# Fitting a helical minibinder to a bacterial SH3 protein

A lysine on a short helix stands out from the neighbouring strands and loops as the only positively charged side chain of this site. The target is the ligand-binding protein SH3 from Gammaproteobacteria, and the binder is a helical miniprotein of 79 residues. Every structure and outcome here comes from computer prediction and assessment of the interface, with nothing measured.

Target sequence: MWPNTTLPVKAKVLKPYQSAYPKPISFEVGEAVSLGEMDDEYPGWIRVTTADGNTGWAPLKYLVSSGPNDAIATTQYSAQELSAEAGESVELIKQLDGWAWCLDNEGRHGWLPSALLQPI

Starting binder: QTFEELYEERSEAFLEILRANKKALFGDAPDPALAKAVKEASEFLIQTKKDAKELGASEKQIEELESRFYQIVKEVAAQ

Predicted complex (target, then binder):
Amino acid sequence: MWPNTTLPVKAKVLKPYQSAYPKPISFEVGEAVSLGEMDDEYPGWIRVTTADGNTGWAPLKYLVSSGPNDAIATTQYSAQELSAEAGESVELIKQLDGWAWCLDNEGRHGWLPSALLQPI
Amino acid sequence: QTFEELYEERSEAFLEILRANKKALFGDAPDPALAKAVKEASEFLIQTKKDAKELGASEKQIEELESRFYQIVKEVAAQ
């Protein structure tokens, strides 16, 4: 985590990371989703099922609960991750609960673990 | 209190909760108030549904209330 860093900034990828998500979930503001369990490794991320039946991890902070297992999204979100090589430069756009939403040099957006990133 | 009165009253109140928390909920930068803002909005919606059920609201009326709250989220996000 990089306190007091103003985003966006450039960052160096410290270790390679390979995305494993073939079909990342996404949702729009005001979209209803179903909630599952909290993520054990990354507190603040919760299992979400969208109306099409796809599932994935999403920030709890983007979701207003409408019941014990239901929520409404307050923020547009995609679970898309980047794959990146050690030494690669990316732009850090935002951080949330151990992950950073980044833009790579090929114009692709996606999450990378914050621990793998060092702002330059 | 009727369902219609609750619907109008709680819709206005929800709008004000979202407006008061607009920067935390919809802003571009990390905000330490985000978790509190989400919790406040969530508790209000959950309590509103409970109160509506206690008034005898039908499942359809509960769906209408949720749809209205969804629309309010979209409206504030666009402001």

Each mutant carries one mutation in the binder and is compared with the incumbent, the best design so far.

## Where helices 2 and 3 meet the strands

What follows from changing serine 42 to threonine in helix 2? The modelled interface deteriorates, and the starting design stays. Ser42 rests against the target's Val64 and Ser65 and hydrogen bonds to the Ser65 backbone, whereas the mutant cannot be placed reliably. Threonine keeps a hydroxyl, so its extra methyl group may be the difficulty.

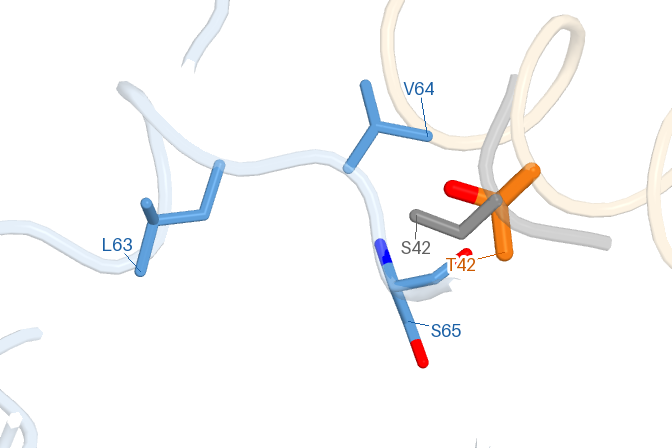
Serine 42 to threonine, with the old side chain in gray, the new one in orange and the target's Leu63, Val64 and Ser65 in blue. Dashes in these pictures mark polar contacts in a single prediction; the description keeps to bonds found in a majority of the models.

How does lysine 74 to leucine, in helix 3, fare? This mutant is less likely to bind, by the model, and is set aside. Lys74 lies against the target's Gly30, but with leucine the binder's position is uncertain. A long, flexible chain may reach over the glycine more easily than a shorter, branched one.

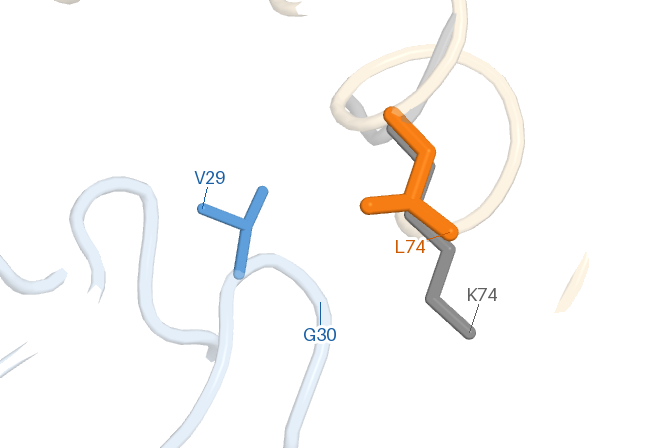
Lysine 74 to leucine, laid onto the earlier design's pose, near the target's Val29 and Gly30.

What about tyrosine 70 to arginine, one turn earlier? The modelled interaction gets much stronger, and this mutant becomes the incumbent. Arginine touches the target's Ala32 and Ile72, just as tyrosine does, while the binder's Leu45 gains contact with the target's Val64. A flexible chain may let the helices settle better than a rigid ring does, though such similar contacts hardly explain so large a gain.

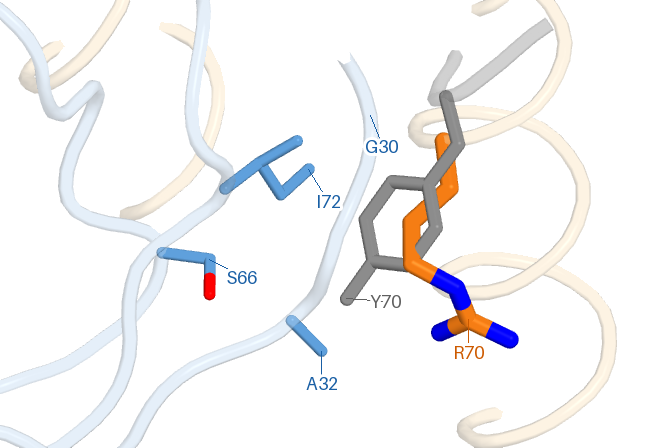
Tyrosine 70 to arginine, with the target's Gly30, Ala32, Ser66 and Ile72.

## The rim of the interface

Does glutamate 66 to methionine, in helix 3, change anything? It is predicted to be tolerated, without real benefit, so glutamate stays. Glu66 has no consistent partner, and methionine only grazes the target's Ser66. The binder's Lys49 gains a salt bridge to the target's Asp70, and the binder's Arg70 reaches the target's Gly30, showing that added contacts need not improve a design.

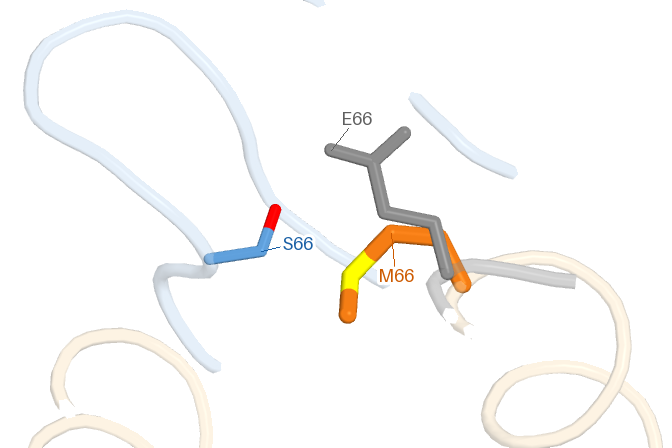
Glutamate 66 to methionine, beside the target's Ser66.

What is the effect of alanine 35 to lysine in helix 2? The modelled interface deteriorates sharply, and alanine is kept. Ala35 brushes the target's Lys61. The new lysine finds no lasting contact, and the binder's Val38 loses its own contact with Lys61. Repulsion between the lysines is a plausible cause, as is the added bulk.

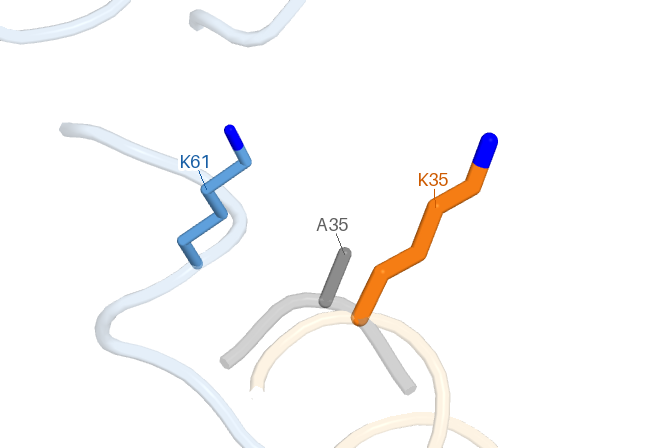
Alanine 35 to lysine, near the target's Lys61.

## Helix 2 along the target's short helix and strand

How does the design respond to serine 42 to glutamate? The mutation is predicted to be severely damaging and is dropped. In the incumbent, serine touches the target's Ser65 and hydrogen bonds to its backbone. With glutamate, no dependable arrangement emerges. A longer, charged side chain may be hard to accommodate so close to the strand.

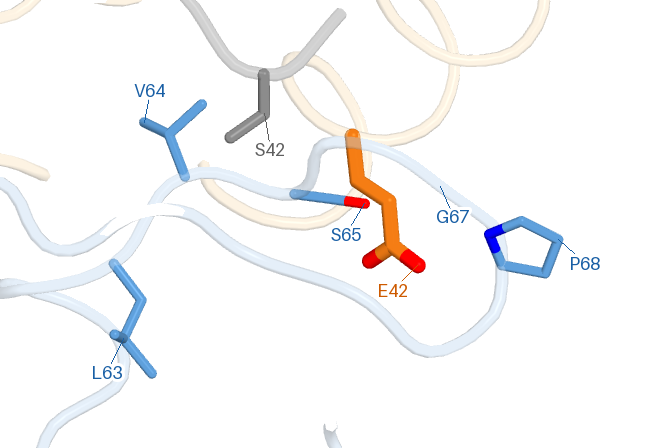
Serine 42 to glutamate, with the target's Leu63, Val64, Ser65, Gly67 and Pro68.

What if the mutation is nonpolar, serine 42 to leucine? By the model, this mutant is far less likely to bind, so serine remains. Leucine's side chain cannot make the hydrogen bond to the target's Ser65, and the complex is too uncertain for its contacts to be read. Charge alone therefore seems unlikely to explain this position's sensitivity.

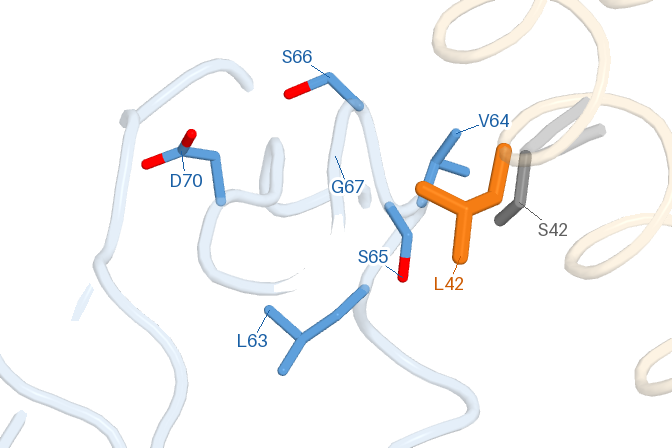
Serine 42 to leucine, overlaid on the earlier design's pose, with the target's Leu63 through Gly67 and Asp70.

And the neutral, polar option, serine 42 to glutamine? The modelled interaction gets much weaker, leaving the incumbent in place. An amide could in principle replace serine's bond to the target's Ser65, yet the binder finds no convincing placement. Size is the likely problem, since every replacement so far is larger than serine.

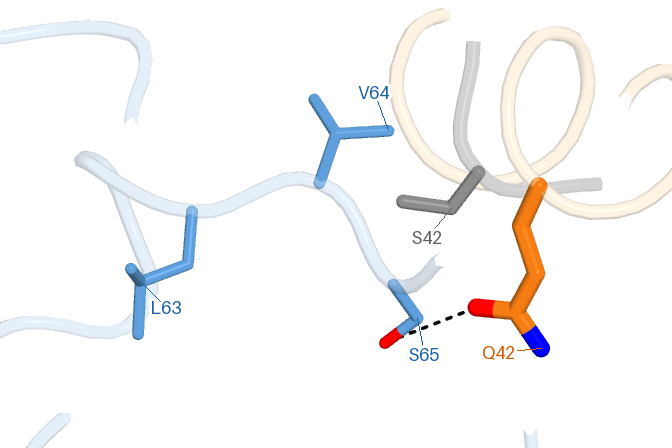
Serine 42 to glutamine, alongside the target's Leu63, Val64 and Ser65.

What does alanine 41 to valine do next door? The modelled interface holds about level, and alanine stays. Either residue touches the target's Val64. With valine, the binder's Val38 exchanges contact with the target's Lys61 for Val64, while the binder's Leu45 loses Val64. Packing appears to be redistributed without net gain.

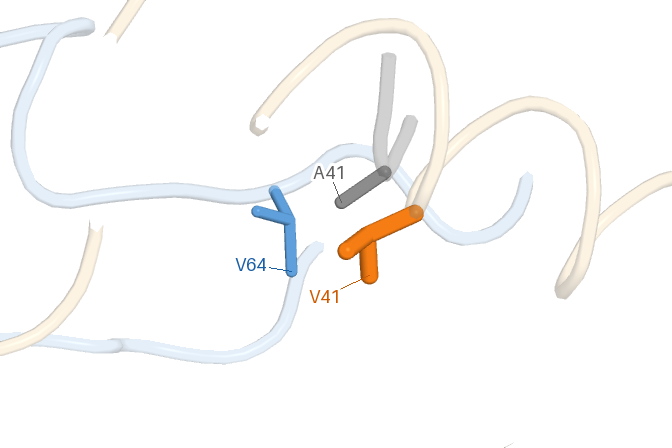
Alanine 41 to valine, next to the target's Val64.

What comes of valine 38 to glutamine? The mutation is predicted to be advantageous, and it joins Arg70 in the new incumbent. Valine simply leans on the target's Lys61, whereas glutamine hydrogen bonds to the target backbone at Leu60, Lys61 and Leu63. Its amide can both donate and accept hydrogen bonds, which probably suits the backbone groups exposed where the short helix ends. Elsewhere, the binder's Ile46 and Arg70 gain contact with the target's Gly67 and Gly30, respectively, and its Leu45 leaves the target's Val64.

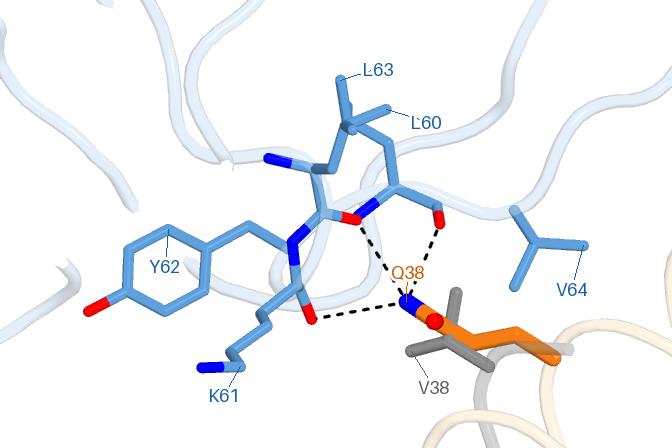
Valine 38 to glutamine, with the target's Leu60, Lys61, Tyr62, Leu63 and Val64.

With Gln38 in place, how does alanine 41 to valine compare? The mutant is about as likely to bind as the incumbent, by the model, and is not adopted. Valine keeps alanine's contact with the target's Val64, which the binder's Gln38 now touches too. In both settings there seems to be room for valine but no reward for it.

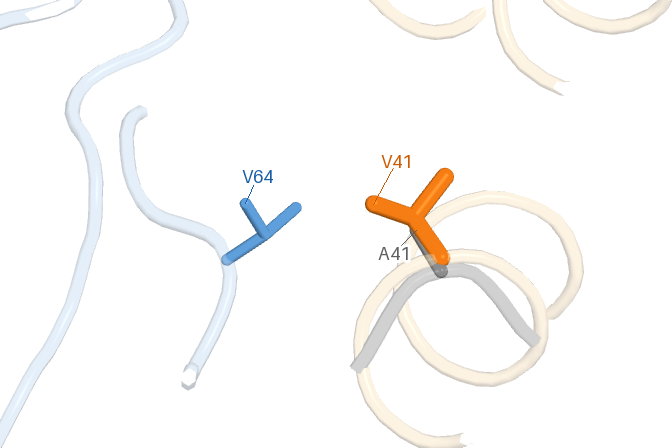
Alanine 41 to valine in the Gln38 design, beside the target's Val64.

What happens when a hydroxyl is removed, with serine 42 to alanine? The modelled interaction is essentially unchanged, and serine is retained. Alanine still sits against the target's Ser65 without the hydrogen bond, while the binder's Ala41 loses contact with the target's Val64. This suggests that serine's small size matters more than its hydrogen bond.

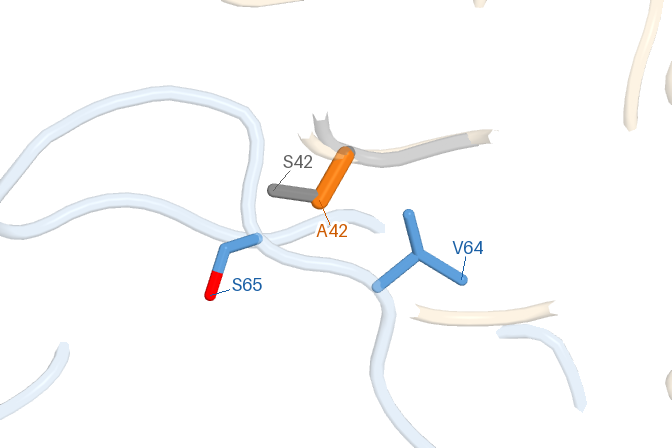
Serine 42 to alanine, with the target's Val64 and Ser65.

Where does an aromatic mutation, serine 42 to tyrosine, lead? The modelled interface deteriorates, and the incumbent stands. Tyrosine spreads over the target's Ser65, Ser66 and Gly67 but lacks serine's backbone bond. The binder gains a backbone hydrogen bond from Ala29 to the target's Lys61, and its Val73 and Lys74 reach the target's Thr74 and Val29, respectively. However, its Gln38 loses the bond to Lys61, and its Ala41 and Ile46 part from the target's Val64 and Ser66. The ring seems to push the binder into a less favorable position.

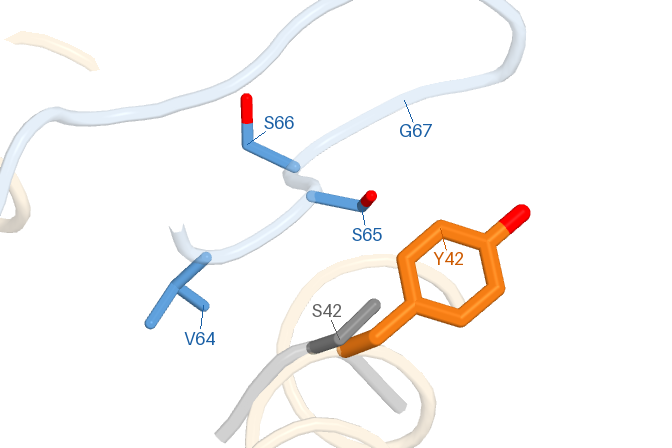
Serine 42 to tyrosine, with the target's Val64, Ser65, Ser66 and Gly67.

## Across the contact face of both helices

How does arginine 70 to lysine, which preserves the charge, turn out? It is predicted to be tolerated, with no advantage, so arginine stays. Lysine keeps the contacts with the target's Ala32 and Ile72 and gives up Gly30. A long, flexible, positive side chain appears sufficient, though neither residue shows a salt bridge that would establish a role for the charge.

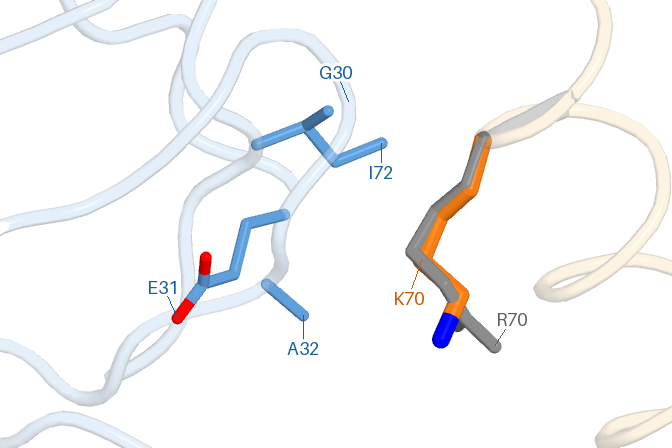
Arginine 70 to lysine, near the target's Gly30, Glu31, Ala32 and Ile72.

What results from leucine 45 to valine in helix 2? The modelled interaction stays about as strong, and leucine is kept. Both side chains rest on the target's Ser66, so this contact apparently does not need leucine's extra reach.

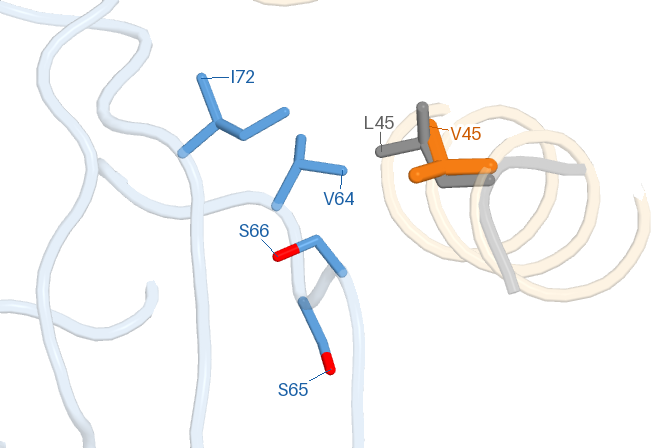
Leucine 45 to valine, with the target's Val64, Ser65, Ser66 and Ile72.

How does glutamine 38 to alanine affect the design? Binding becomes less likely, by the model, and glutamine remains. Alanine cannot reproduce the hydrogen bonds to the target's Leu60, Lys61 and Leu63, and only skims its Val64. The binder's Ala41 also loses Val64, while its Lys74 gains the target's Val29. With valine and alanine both ranking below glutamine, the amide's reach to the backbone is probably what counts.

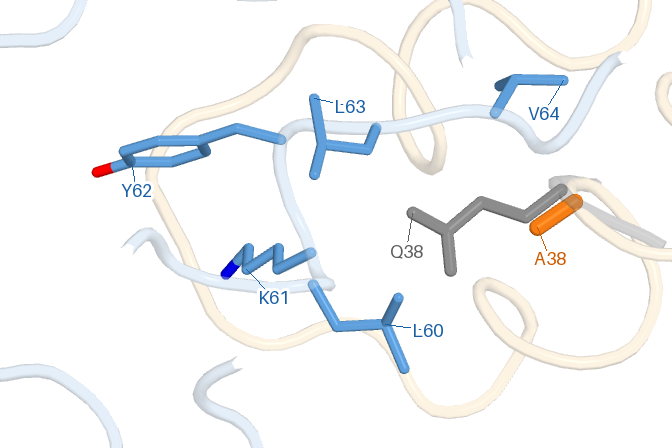
Glutamine 38 to alanine, with the target's Leu60 through Val64.

What does lysine 49 to leucine do, farther along helix 2? The modelled interface is little changed, and the incumbent is retained. Lysine hydrogen bonds to the backbone of the target's Ser66, a residue that leucine scarcely reaches. That bond seems to add little, perhaps because water competes for it.

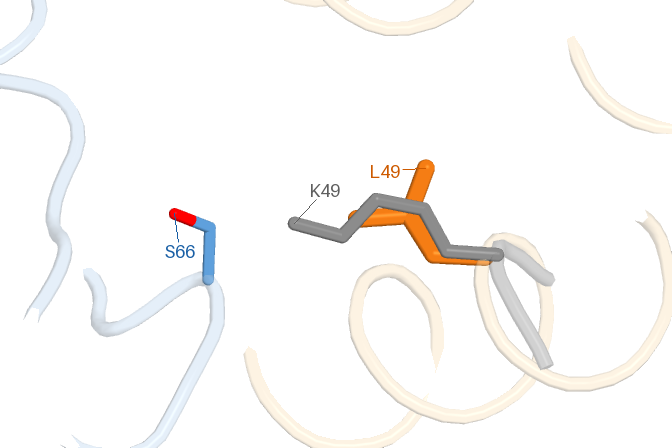
Lysine 49 to leucine, beside the target's Ser66.

## The whole interface

The best design combines tyrosine 70 to arginine with valine 38 to glutamine. By the model, it is far more likely to bind than the starting design, and its interface is predicted with confidence.

Final binder: QTFEELYEERSEAFLEILRANKKALFGDAPDPALAKAQKEASEFLIQTKKDAKELGASEKQIEELESRFRQIVKEVAAQ

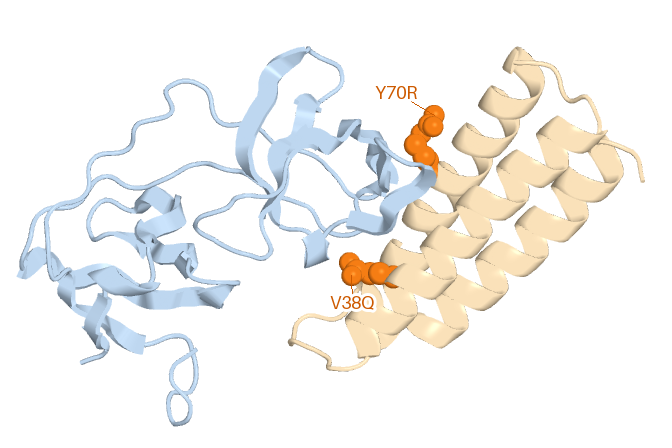
The final complex, with the target in pale blue, the binder in pale orange and the changed side chains, Gln38 and Arg70, as orange spheres.

On binder helix 2, the predictions favor glutamine at 38, bonding to the target backbone at Leu60, Lys61 and Leu63, and a small residue at 42, serine or alanine, against the target's Ser65. They accept alanine or valine at 41, leucine or valine at 45, and lysine or leucine at 49.

On helix 3, they favor arginine or lysine at 70, lying across the target's Ala32 and Ile72, and lysine at 74 against the target's Gly30. Position 66 takes glutamate or methionine about equally. The binder's Phe26, Leu34, Ile46 and Val73 also touch the target, but no mutant tests them.

The predictions disfavor lysine at 35 near the target's Lys61, short nonpolar side chains at 38, tyrosine at 70 and leucine at 74. Their most consistent warning concerns position 42, where every tested residue larger than serine weakens the modelled interaction, whether it is charged, polar or nonpolar.